The design under review is a nanobody against a [Ribosomal protein bS18]-alanine N-acetyltransferase from a Gammaproteobacteria bacterium, an enzyme that acetylates a ribosomal protein. The sequence shown may be one domain of it.

Target sequence: MAADPSLGAIRFRAMGGLDLDTVVKIETESYEFPWLRRTFEDCLTASYECWIGELLGREERDEIIGHGILNVSADEAHLLNICVKKQSQGRGFGRDIVGYLIDRAKAKRAQTMFLEVRPSNAIARELYDSVGFRQIGIRKGYYPALEGREDGLVLALSLDGE

Starting nanobody: QVKLEESGGGLVQAGGSLRLSCAASGSTPIIGKMGWFRQAPGKEREFVADIFWNSGYTYYADSVKGRFTIYRDNYKNTVYLQMNSLKPEDTAVYYCNALVPSSFIDYWGQGTQVTVSS

Predicted structure:
Amino acid sequence: MAADPSLGAIRFRAMGGLDLDTVVKIETESYEFPWLRRTFEDCLTASYECWIGELLGREERDEIIGHGILNVSADEAHLLNICVKKQSQGRGFGRDIVGYLIDRAKAKRAQTMFLEVRPSNAIARELYDSVGFRQIGIRKGYYPALEGREDGLVLALSLDGE
Amino acid sequence: QVKLEESGGGLVQAGGSLRLSCAASGSTPIIGKMGWFRQAPGKEREFVADIFWNSGYTYYADSVKGRFTIYRDNYKNTVYLQMNSLKPEDTAVYYCNALVPSSFIDYWGQGTQVTVSS
Repeated sequence: MAADPSLGAIRFRAMGGLDLDTVVKIETESYEFPWLRRTFEDCLTASYECWIGELLGREERDEIIGHGILNVSADEAHLLNICVKKQSQGRGFGRDIVGYLIDRAKAKRAQTMFLEVRPSNAIARELYDSVGFRQIGIRKGYYPALEGREDGLVLALSLDGE
Repeated sequence: QVKLEESGGGLVQAGGSLRLSCAASGSTPIIGKMGWFRQAPGKEREFVADIFWNSGYTYYADSVKGRFTIYRDNYKNTVYLQMNSLKPEDTAVYYCNALVPSSFIDYWGQGTQVTVSS
């Protein structure tokens, strides 16, 4: 580990159809209400910004550790899905993926990035707050839950002047 | 923005079936939740069913559980409501509703009439 500074670095590449088995596995293992495979397929067909995060492998090959889905339309970006492989959580990879999606949104000249998050997802809320997202609203019953529904907090980040 | 267009309403005898459709079109790339409400004459609009688009999870009003099934199309931004074992009490105008990411405005269709005769 000591000699190669690129070992363990996260790298980003475009998601393709061949990644979907792994993406769906990661999604299903990480969320109580995961996206369907078809939802990821629809994002690829619609040419959304669909990204894979990988760790550089030592001997064999890179490891997919997470994914992110972004859509940019006009001057708005929407972070639609983000997931870190369960075994890789708690190591800052979520922040790395969010940062990359922000870079993509800026490259497409978006002025504002929006997302929704469950109030109960304290870890994601802390991450988004630390990046500079601020709550701008609430969508009642936006998320499924085991006992009814959960509201969605709507967060926004200004991308201008950065 | 998003436009919702319902179809599939009509007249049916009690015990019969109908399938309603709601097609979503417009500039919105991803739908968060779609569903159905209904309003009978002289009554308030009431929830019937909805589906969380990305996960496929569904919720139903108690009055329709086991008789109605909501599902999304395999290929299009369209939601269906399969209504079986229809009762005269199901007579109403059925409205499609959608919530989209980052929007604070609910989107509504113009409604489709369902009439269940005894």

Residues are numbered sequentially along each chain, so the nanobody positions do not follow a standard antibody scheme. The structures and the binding outcomes below are all computed, not measured: each effect is judged from a predicted structure of the complex and from how its interface scores.

The site on the target has three parts. One is a loop, F33 to W35, running into a helix with R38, T39 and D42. The second is a group of strands presenting H78, L80, F114, E116, I136, R139 and V154. The third is the loop from K140 to R149, which includes Y142, Y143 and P144. In the starting model, the nanobody's CDR2 covers the first and third parts: D50 forms a salt bridge with the target's R149, F52 lies against Y142, Y143 and P144, and N54 hydrogen-bonds at L36 and T39. CDR3 covers the strands, with S102 between H78, F114 and E116, F104 against I136, G137 and V154, and D106 in a salt bridge with R139. CDR1 adds P29 and I30 against Y48, and K33 near G141 and R149.

Step 1 is V100I, in CDR3. The modelled interaction is essentially unchanged, and the template stays as it is. V100 offers the target's R139 a hydrogen bond from its backbone; with isoleucine that bond is no longer seen, and only a faint contact with R139 remains. The contacts alone do not explain why this costs nothing.

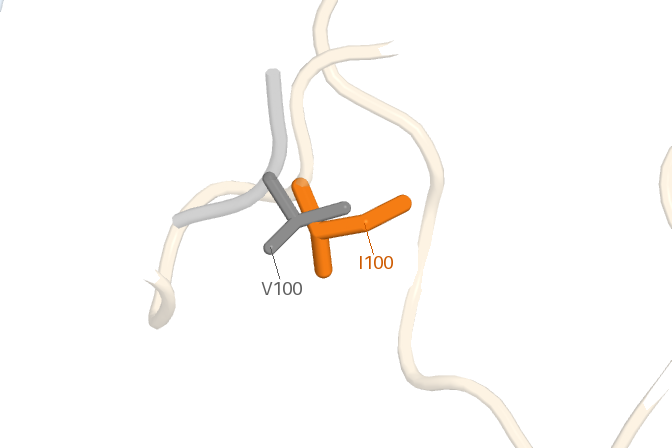
Close-up of V100I, with the old side chain in gray and the new one in orange; no target residue (blue) is close enough to be drawn. Each close-up shows one of several predicted models, with close polar atoms joined by dashes; some don't hold up in repeat predictions, and the text doesn't count them.

Step 2 pairs S55R with Y57W, both in CDR2. The pair is predicted to diminish binding severely, and it is dropped. In the template, S55 touches the target's F33, and Y57 sits against F33 and P144. The model finds no reliable placement for the double variant, so there are no new contacts to compare, and the two substitutions cannot be told apart.

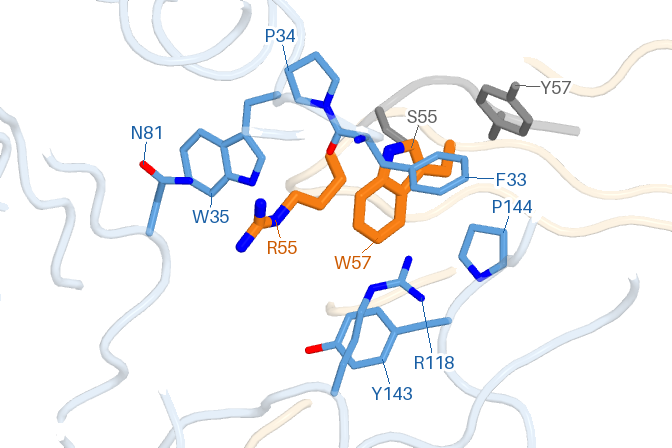
Close-up of S55R and Y57W near the target's F33, W35, Y143 and P144.

Step 3 is Y59E, also in CDR2. It is expected to be a weaker binder, so the template is kept. Y59 lies against the target's P144, G148 and R149, and its side chain hydrogen-bonds to the backbone of A145 and G148. E59 gains a salt bridge with R149 but gives up the rest, and F47 loses its contact with R149. One new charge pair probably does not repay the lost aromatic surface and hydrogen bonds.

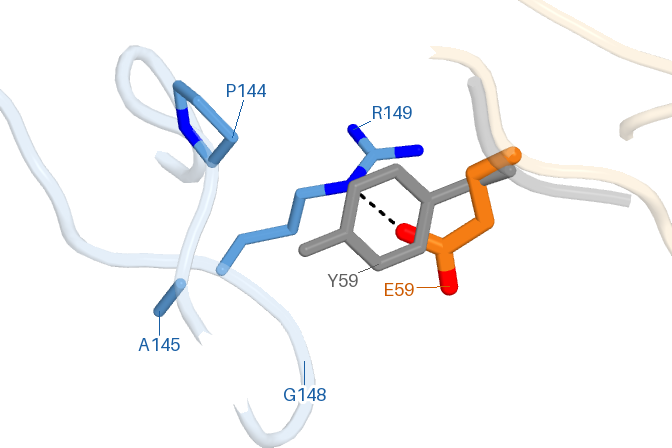
Close-up of Y59E beside the target's P144, A145, G148 and R149.

Step 4 is Y59H. The predicted effect is strongly negative, and the template stands. Histidine is still aromatic but smaller than tyrosine, which may be why it does not replace Y59. The model has no dependable pose for it, so this remains a guess.

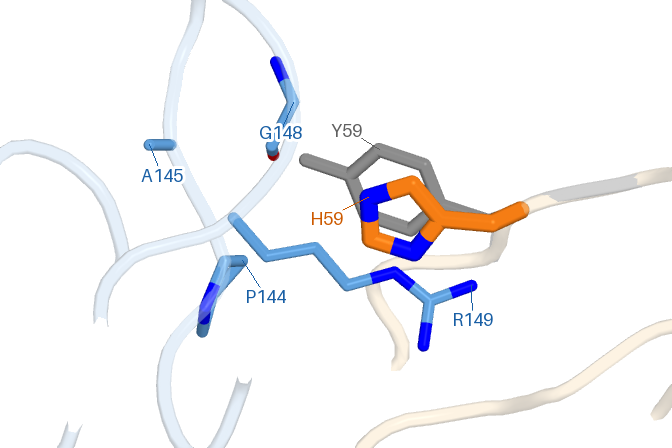
Close-up of Y59H, laid onto the earlier design's pose, beside the target's P144, A145, G148 and R149.

Step 5 combines I30L in CDR1 with Y59I in CDR2. Here too the modelled interaction gets much weaker, and neither substitution is carried forward. I30 touches the target's Y48, while isoleucine at 59 has neither the ring nor the hydroxyl of tyrosine. Without a trustworthy pose, the loss cannot be assigned to either position.

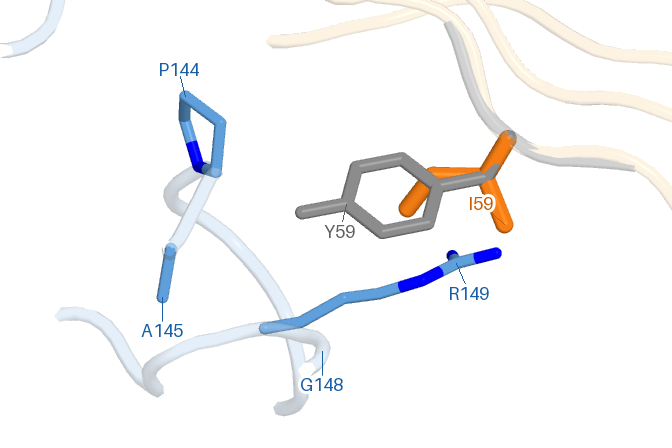
Close-up of Y59I, laid onto the earlier design's pose, beside the target's P144, A145, G148 and R149.

Step 6 is S55W with Y57R, in CDR2. This pair is predicted to bind about as well as the template, which is retained. W55 reaches well beyond the serine, touching the target's F33, W35, Y143 and P144 and hydrogen-bonding through its side chain to the backbone of F33. R57 keeps the contacts of Y57 with F33 and P144. Meanwhile F47 loses R149 and Y59 loses P144, so the gains and losses may roughly cancel.

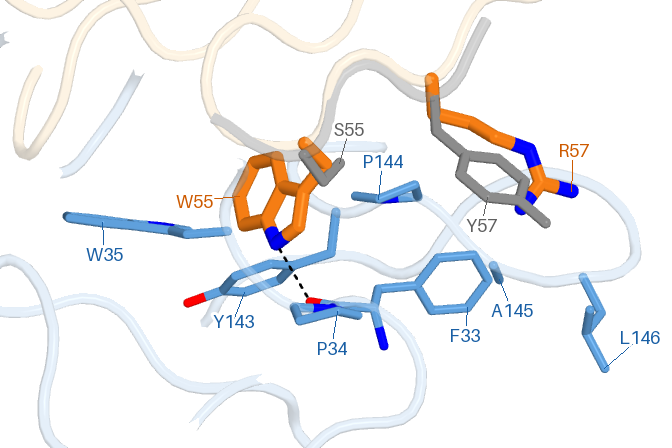
Close-up of S55W and Y57R near the target's F33, W35, Y143 and P144.

Step 7 joins P29I in CDR1 to Y59F in CDR2. It is expected to be a far weaker binder, and the template does not change. P29 touches the target's Y48. Phenylalanine keeps the ring of Y59 but lacks the hydroxyl, so it cannot make the side-chain hydrogen bonds to the backbone of A145 and G148. That may contribute, but P29 changes at the same time and the pose is unreliable.

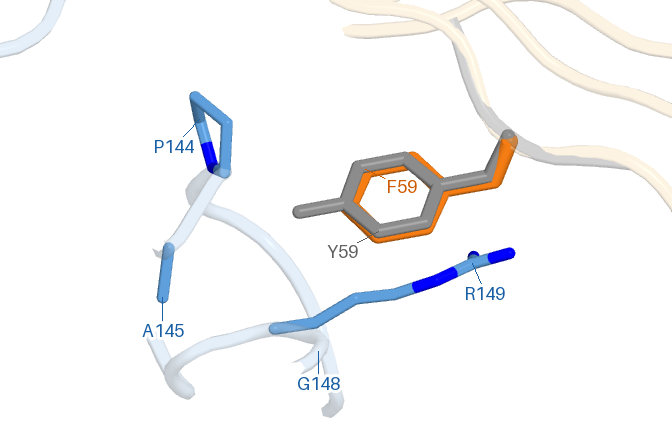
Close-up of Y59F, laid onto the earlier design's pose, beside the target's P144, A145, G148 and R149.

Step 8 pairs F52R in CDR2 with S102F in CDR3. Together they are predicted to weaken binding, and both are set aside. R52 still touches the target's Y142, Y143 and P144 and gains a side-chain hydrogen bond to the backbone of Y142, but it loses the contact with R149. F102 gives up the serine's side-chain hydrogen bonds to H78 and E116, yet covers more of the strands, adding L80 and L115. The positive charge brought in at 52, near R149, is a plausible liability, though the pair does not isolate it.

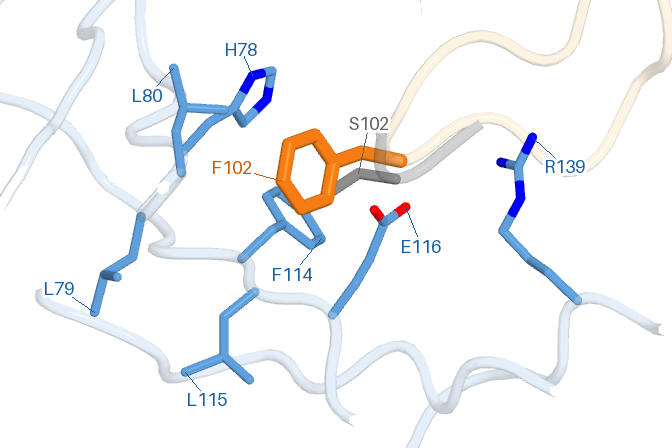
Close-up of S102F among the target's H78, L80, F114, L115 and E116.

Step 9 is D50W in CDR2 with P101V in CDR3. The predicted effect is negative and large, so the template remains. D50 is the salt-bridge partner for the target's R149, and tryptophan cannot supply that charge. This is a likely source of the loss, but P101, which touches L80, changes too, and no reliable pose exists to settle the matter.

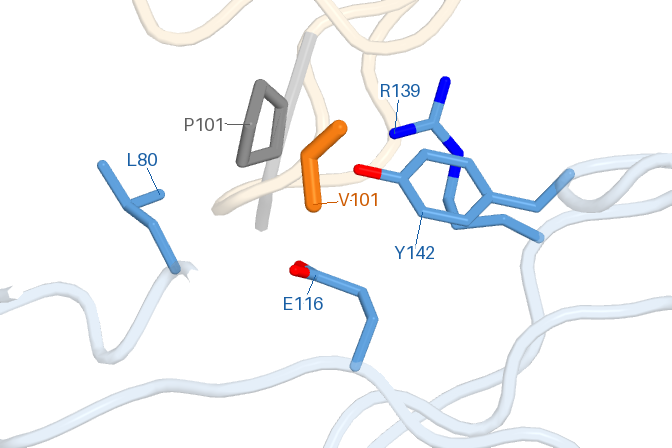
Close-up of P101V, laid onto the earlier design's pose, near the target's L80, E116, R139 and Y142.

Step 10 is K33N, in CDR1. It is predicted to boost binding and becomes the new template. K33 hydrogen-bonds through its side chain to the backbone of G141, but its positive charge sits close to that of the target's R149. N33 makes little contact of its own, and F47 also loses R149. Since contacts are lost rather than gained, relief from the repulsion between like charges is the likeliest reason.

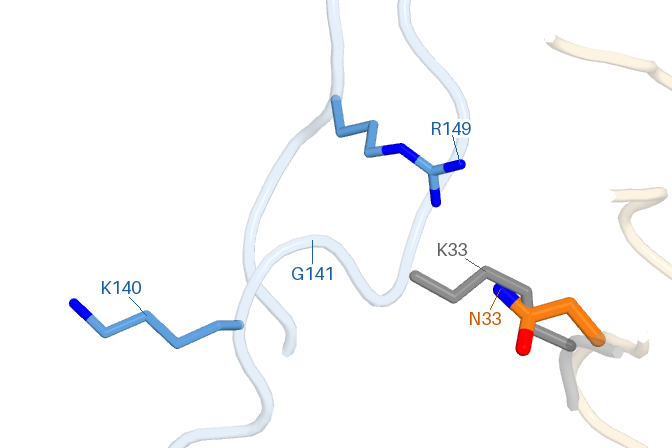
Close-up of K33N beside the target's K140, G141 and R149.

Step 11 pairs L99W with F104S, both in CDR3. The result is expected to be a much weaker binder, and the template is kept. W99 holds the contact with the target's R139 and adds Y142. S104, however, no longer reaches I136 and V154, where F104 sat. Replacing a large hydrophobic side chain with a small polar one at this greasy patch probably hurts, although the substitutions were made together.

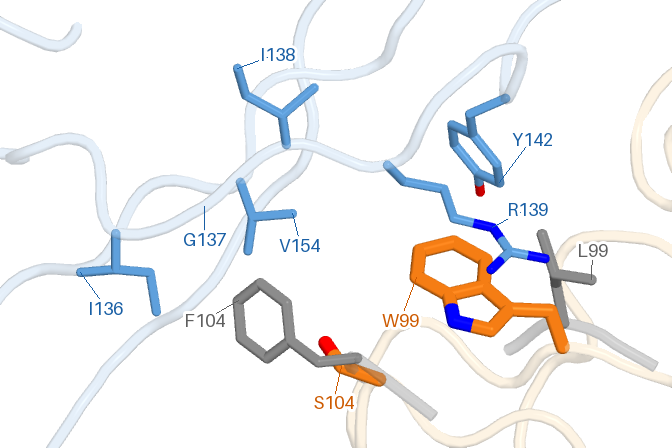
Close-up of L99W and F104S near the target's I136, R139, Y142 and V154.

Step 12 is Y59M, in CDR2. Its predicted binding is level with the template's, so nothing is carried forward. M59 loses the side-chain hydrogen bonds to the backbone of A145 and G148 but stays against the target's G148 and R149. Its long, uncharged side chain may preserve enough of the packing to make up for them.

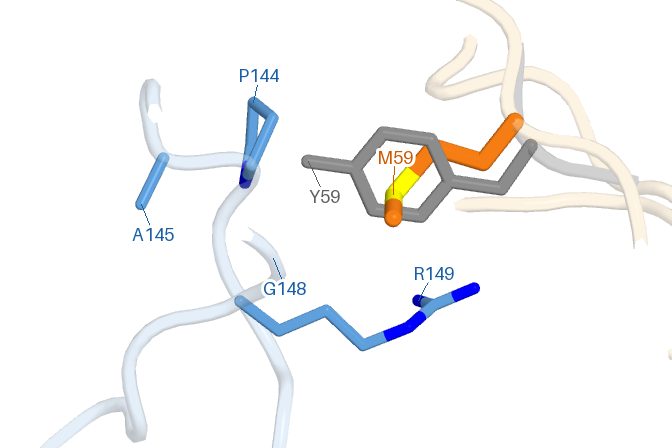
Close-up of Y59M beside the target's P144, A145, G148 and R149.

Step 13 is I30D, in CDR1. The modelled interaction gets weaker, and the template stands. I30 touches the target's C43, Y48 and L80; D30 makes no steady contact, and the nanobody settles in a different pose. A charged side chain is probably a poor substitute for a hydrophobic one here, though the shift in pose blurs the comparison.

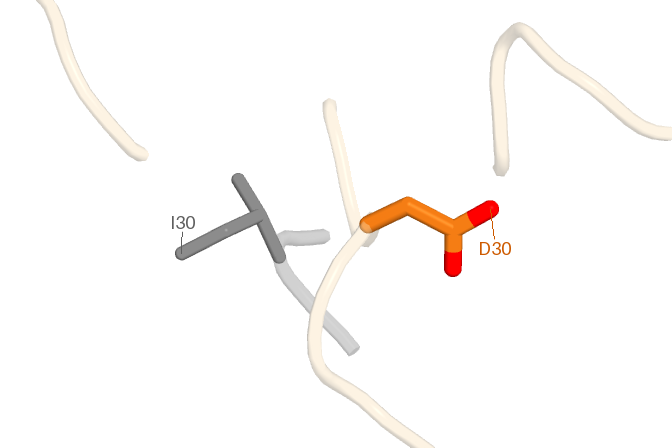
Close-up of I30D, with the old binder laid onto the new pose; no target residue is close enough to be drawn.

Step 14 pairs P101R with S102F in CDR3. It is expected to be a stronger binder, and both substitutions enter the template. R101 keeps the contact with the target's L80 and adds a salt bridge with E116, along with side-chain hydrogen bonds to Y142 and to the backbone of L80. F102 spreads over H78, L80, F114 and L115 while its backbone keeps the hydrogen bond to E116. I30 loses its contacts with C43 and Y48. The new charge pair and the larger hydrophobic surface both seem to suit the site, but their shares cannot be separated.

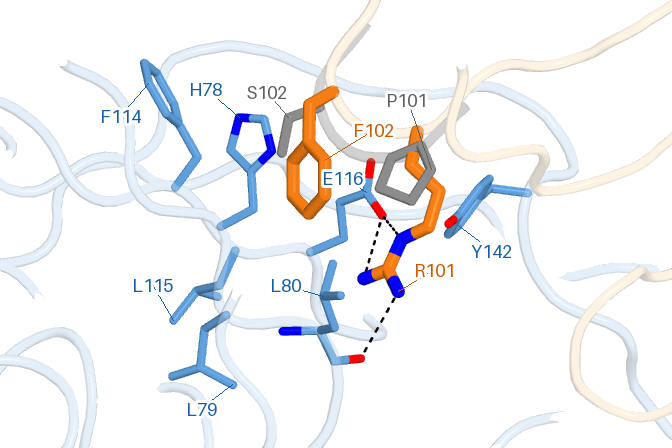
Close-up of P101R and S102F among the target's H78, L80, F114, E116 and Y142.

Step 15 pairs G32N in CDR1 with F104L in CDR3. The pair is predicted to improve binding, and it is carried forward. G32 has no steady contact, whereas N32 touches the target's Y142 and hydrogen-bonds through its side chain to that residue's backbone. L104 keeps V154 but gives up I136, G137 and R139. L99 now meets Y142, while R101 loses its hydrogen bond there. The new contacts at 32 are a reasonable explanation, but not an isolated one.

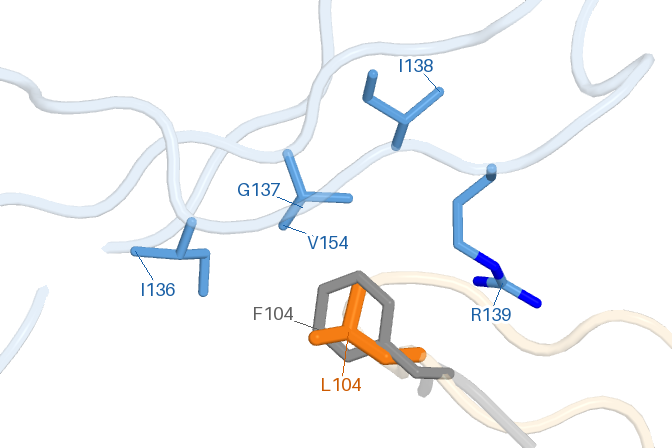
Close-up of F104L near the target's I136, G137, R139 and V154.

Step 16 combines F52L in CDR2 with L99F in CDR3. It is predicted to be the weaker binder, so the template holds. L52 keeps the target's P144 but loses Y142 and Y143, and F99 trades Y142 for R139. Losing the aromatic ring at 52, which lies against two tyrosines, may matter most, but the pairing leaves that open.

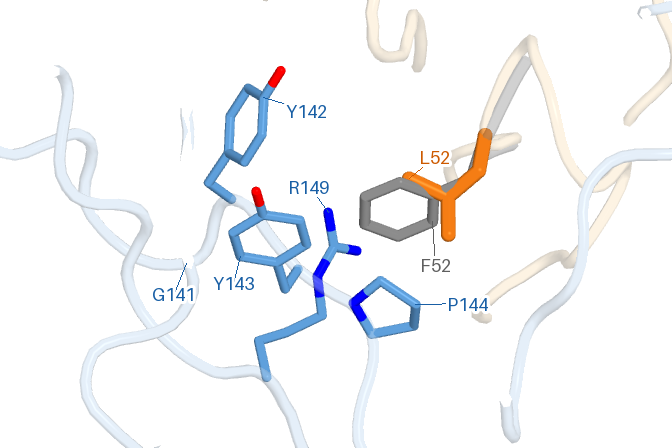
Close-up of F52L near the target's Y142, Y143, P144 and R149.

Step 17 is S103D, in CDR3. No real change in binding is predicted, and the template stays. The backbone of residue 103 hydrogen-bonds to the target's R139 before and after. The new acid makes no salt bridge with that arginine in the model, which fits the flat result.

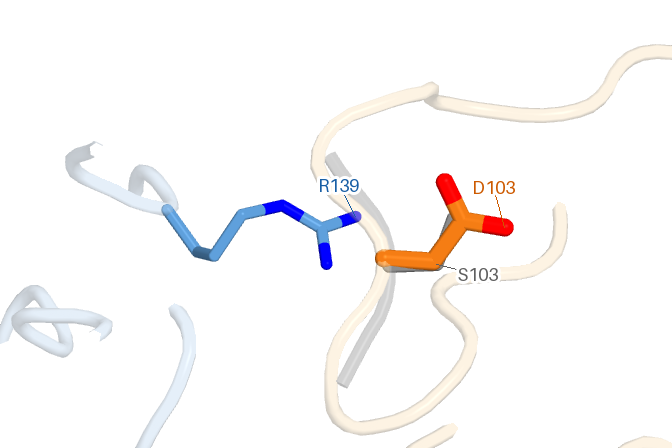
Close-up of S103D beside the target's R139.

Step 18 pairs F102L with D106A in CDR3. Binding is predicted to fall sharply, and the template is unchanged. L102 keeps H78, F114 and the backbone hydrogen bond to E116 but loses L79, L80 and L115. A106 cannot form the salt bridge that D106 makes with the target's R139. Both losses are plausible causes, and nothing here separates them.

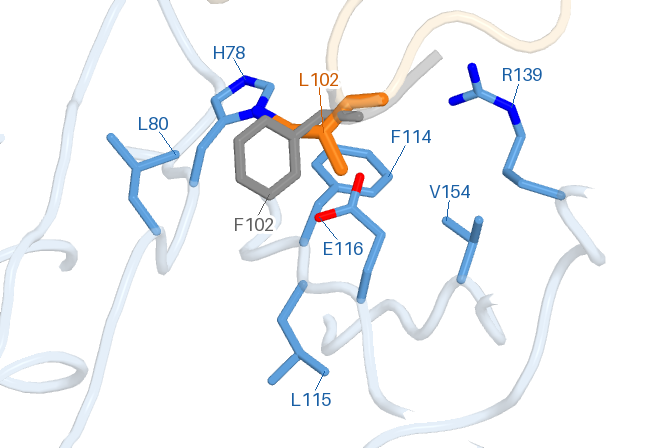
Close-up of F102L among the target's H78, L80, F114, L115, E116 and R139.

The best design is therefore the template from step 15, carrying G32N, K33N, P101R, S102F and F104L. It is predicted to bind far more strongly than the starting nanobody.

Final nanobody: QVKLEESGGGLVQAGGSLRLSCAASGSTPIINNMGWFRQAPGKEREFVADIFWNSGYTYYADSVKGRFTIYRDNYKNTVYLQMNSLKPEDTAVYYCNALVRFSLIDYWGQGTQVTVSS

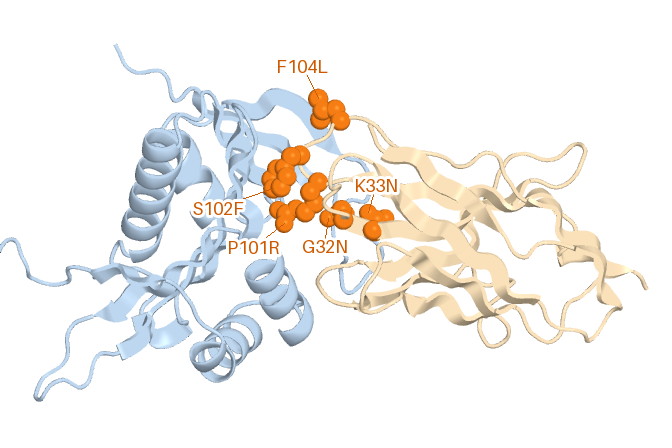
The whole final complex, with the target in pale blue, the binder in pale orange and the side chains that differ from the start as orange spheres.

Taken together, the predictions favor a binder that matches this target's charges and covers its exposed hydrophobic and aromatic residues. On the strands, they favor a large aromatic residue at 102, over H78, L80, F114 and L115, beside an arginine at 101 that can pair with E116. These two improved the design only as a pair, and F102 did not rescue the design when it came with F52R. Position 104 favors a hydrophobic side chain against V154; leucine is accepted, while serine came with a large predicted loss, though alongside L99W. An acid at 106 looks worth keeping for R139, with the caveat that its removal was tried only together with F102L.

Around the 140s loop, the target's R149 favors an acid at 50 and no positive charge at 33. The lesson at 33 is the clearer one, because K33N was tested alone, while D50 was changed only alongside P101. Position 52 seems to want an aromatic side chain against Y142 and Y143, since both arginine and leucine came with losses, each in a pair. Tyrosine at 59 is the safe choice: methionine matches it, but glutamate and histidine are each predicted to be worse on their own. Asparagine at 32 is promising for its reach to Y142, though unproven apart from F104L. At 30, a hydrophobic residue is favored over aspartate.

Some positions are more forgiving. Isoleucine at 100 and aspartate at 103 are predicted to change little. At 55 and 57, tryptophan with arginine is tolerated, but arginine with tryptophan is not, so these neighbors are best designed together. The main things to avoid are positive charge close to R149, small or polar replacements where the binder covers hydrophobic strands, and giving up an existing salt bridge without a replacement.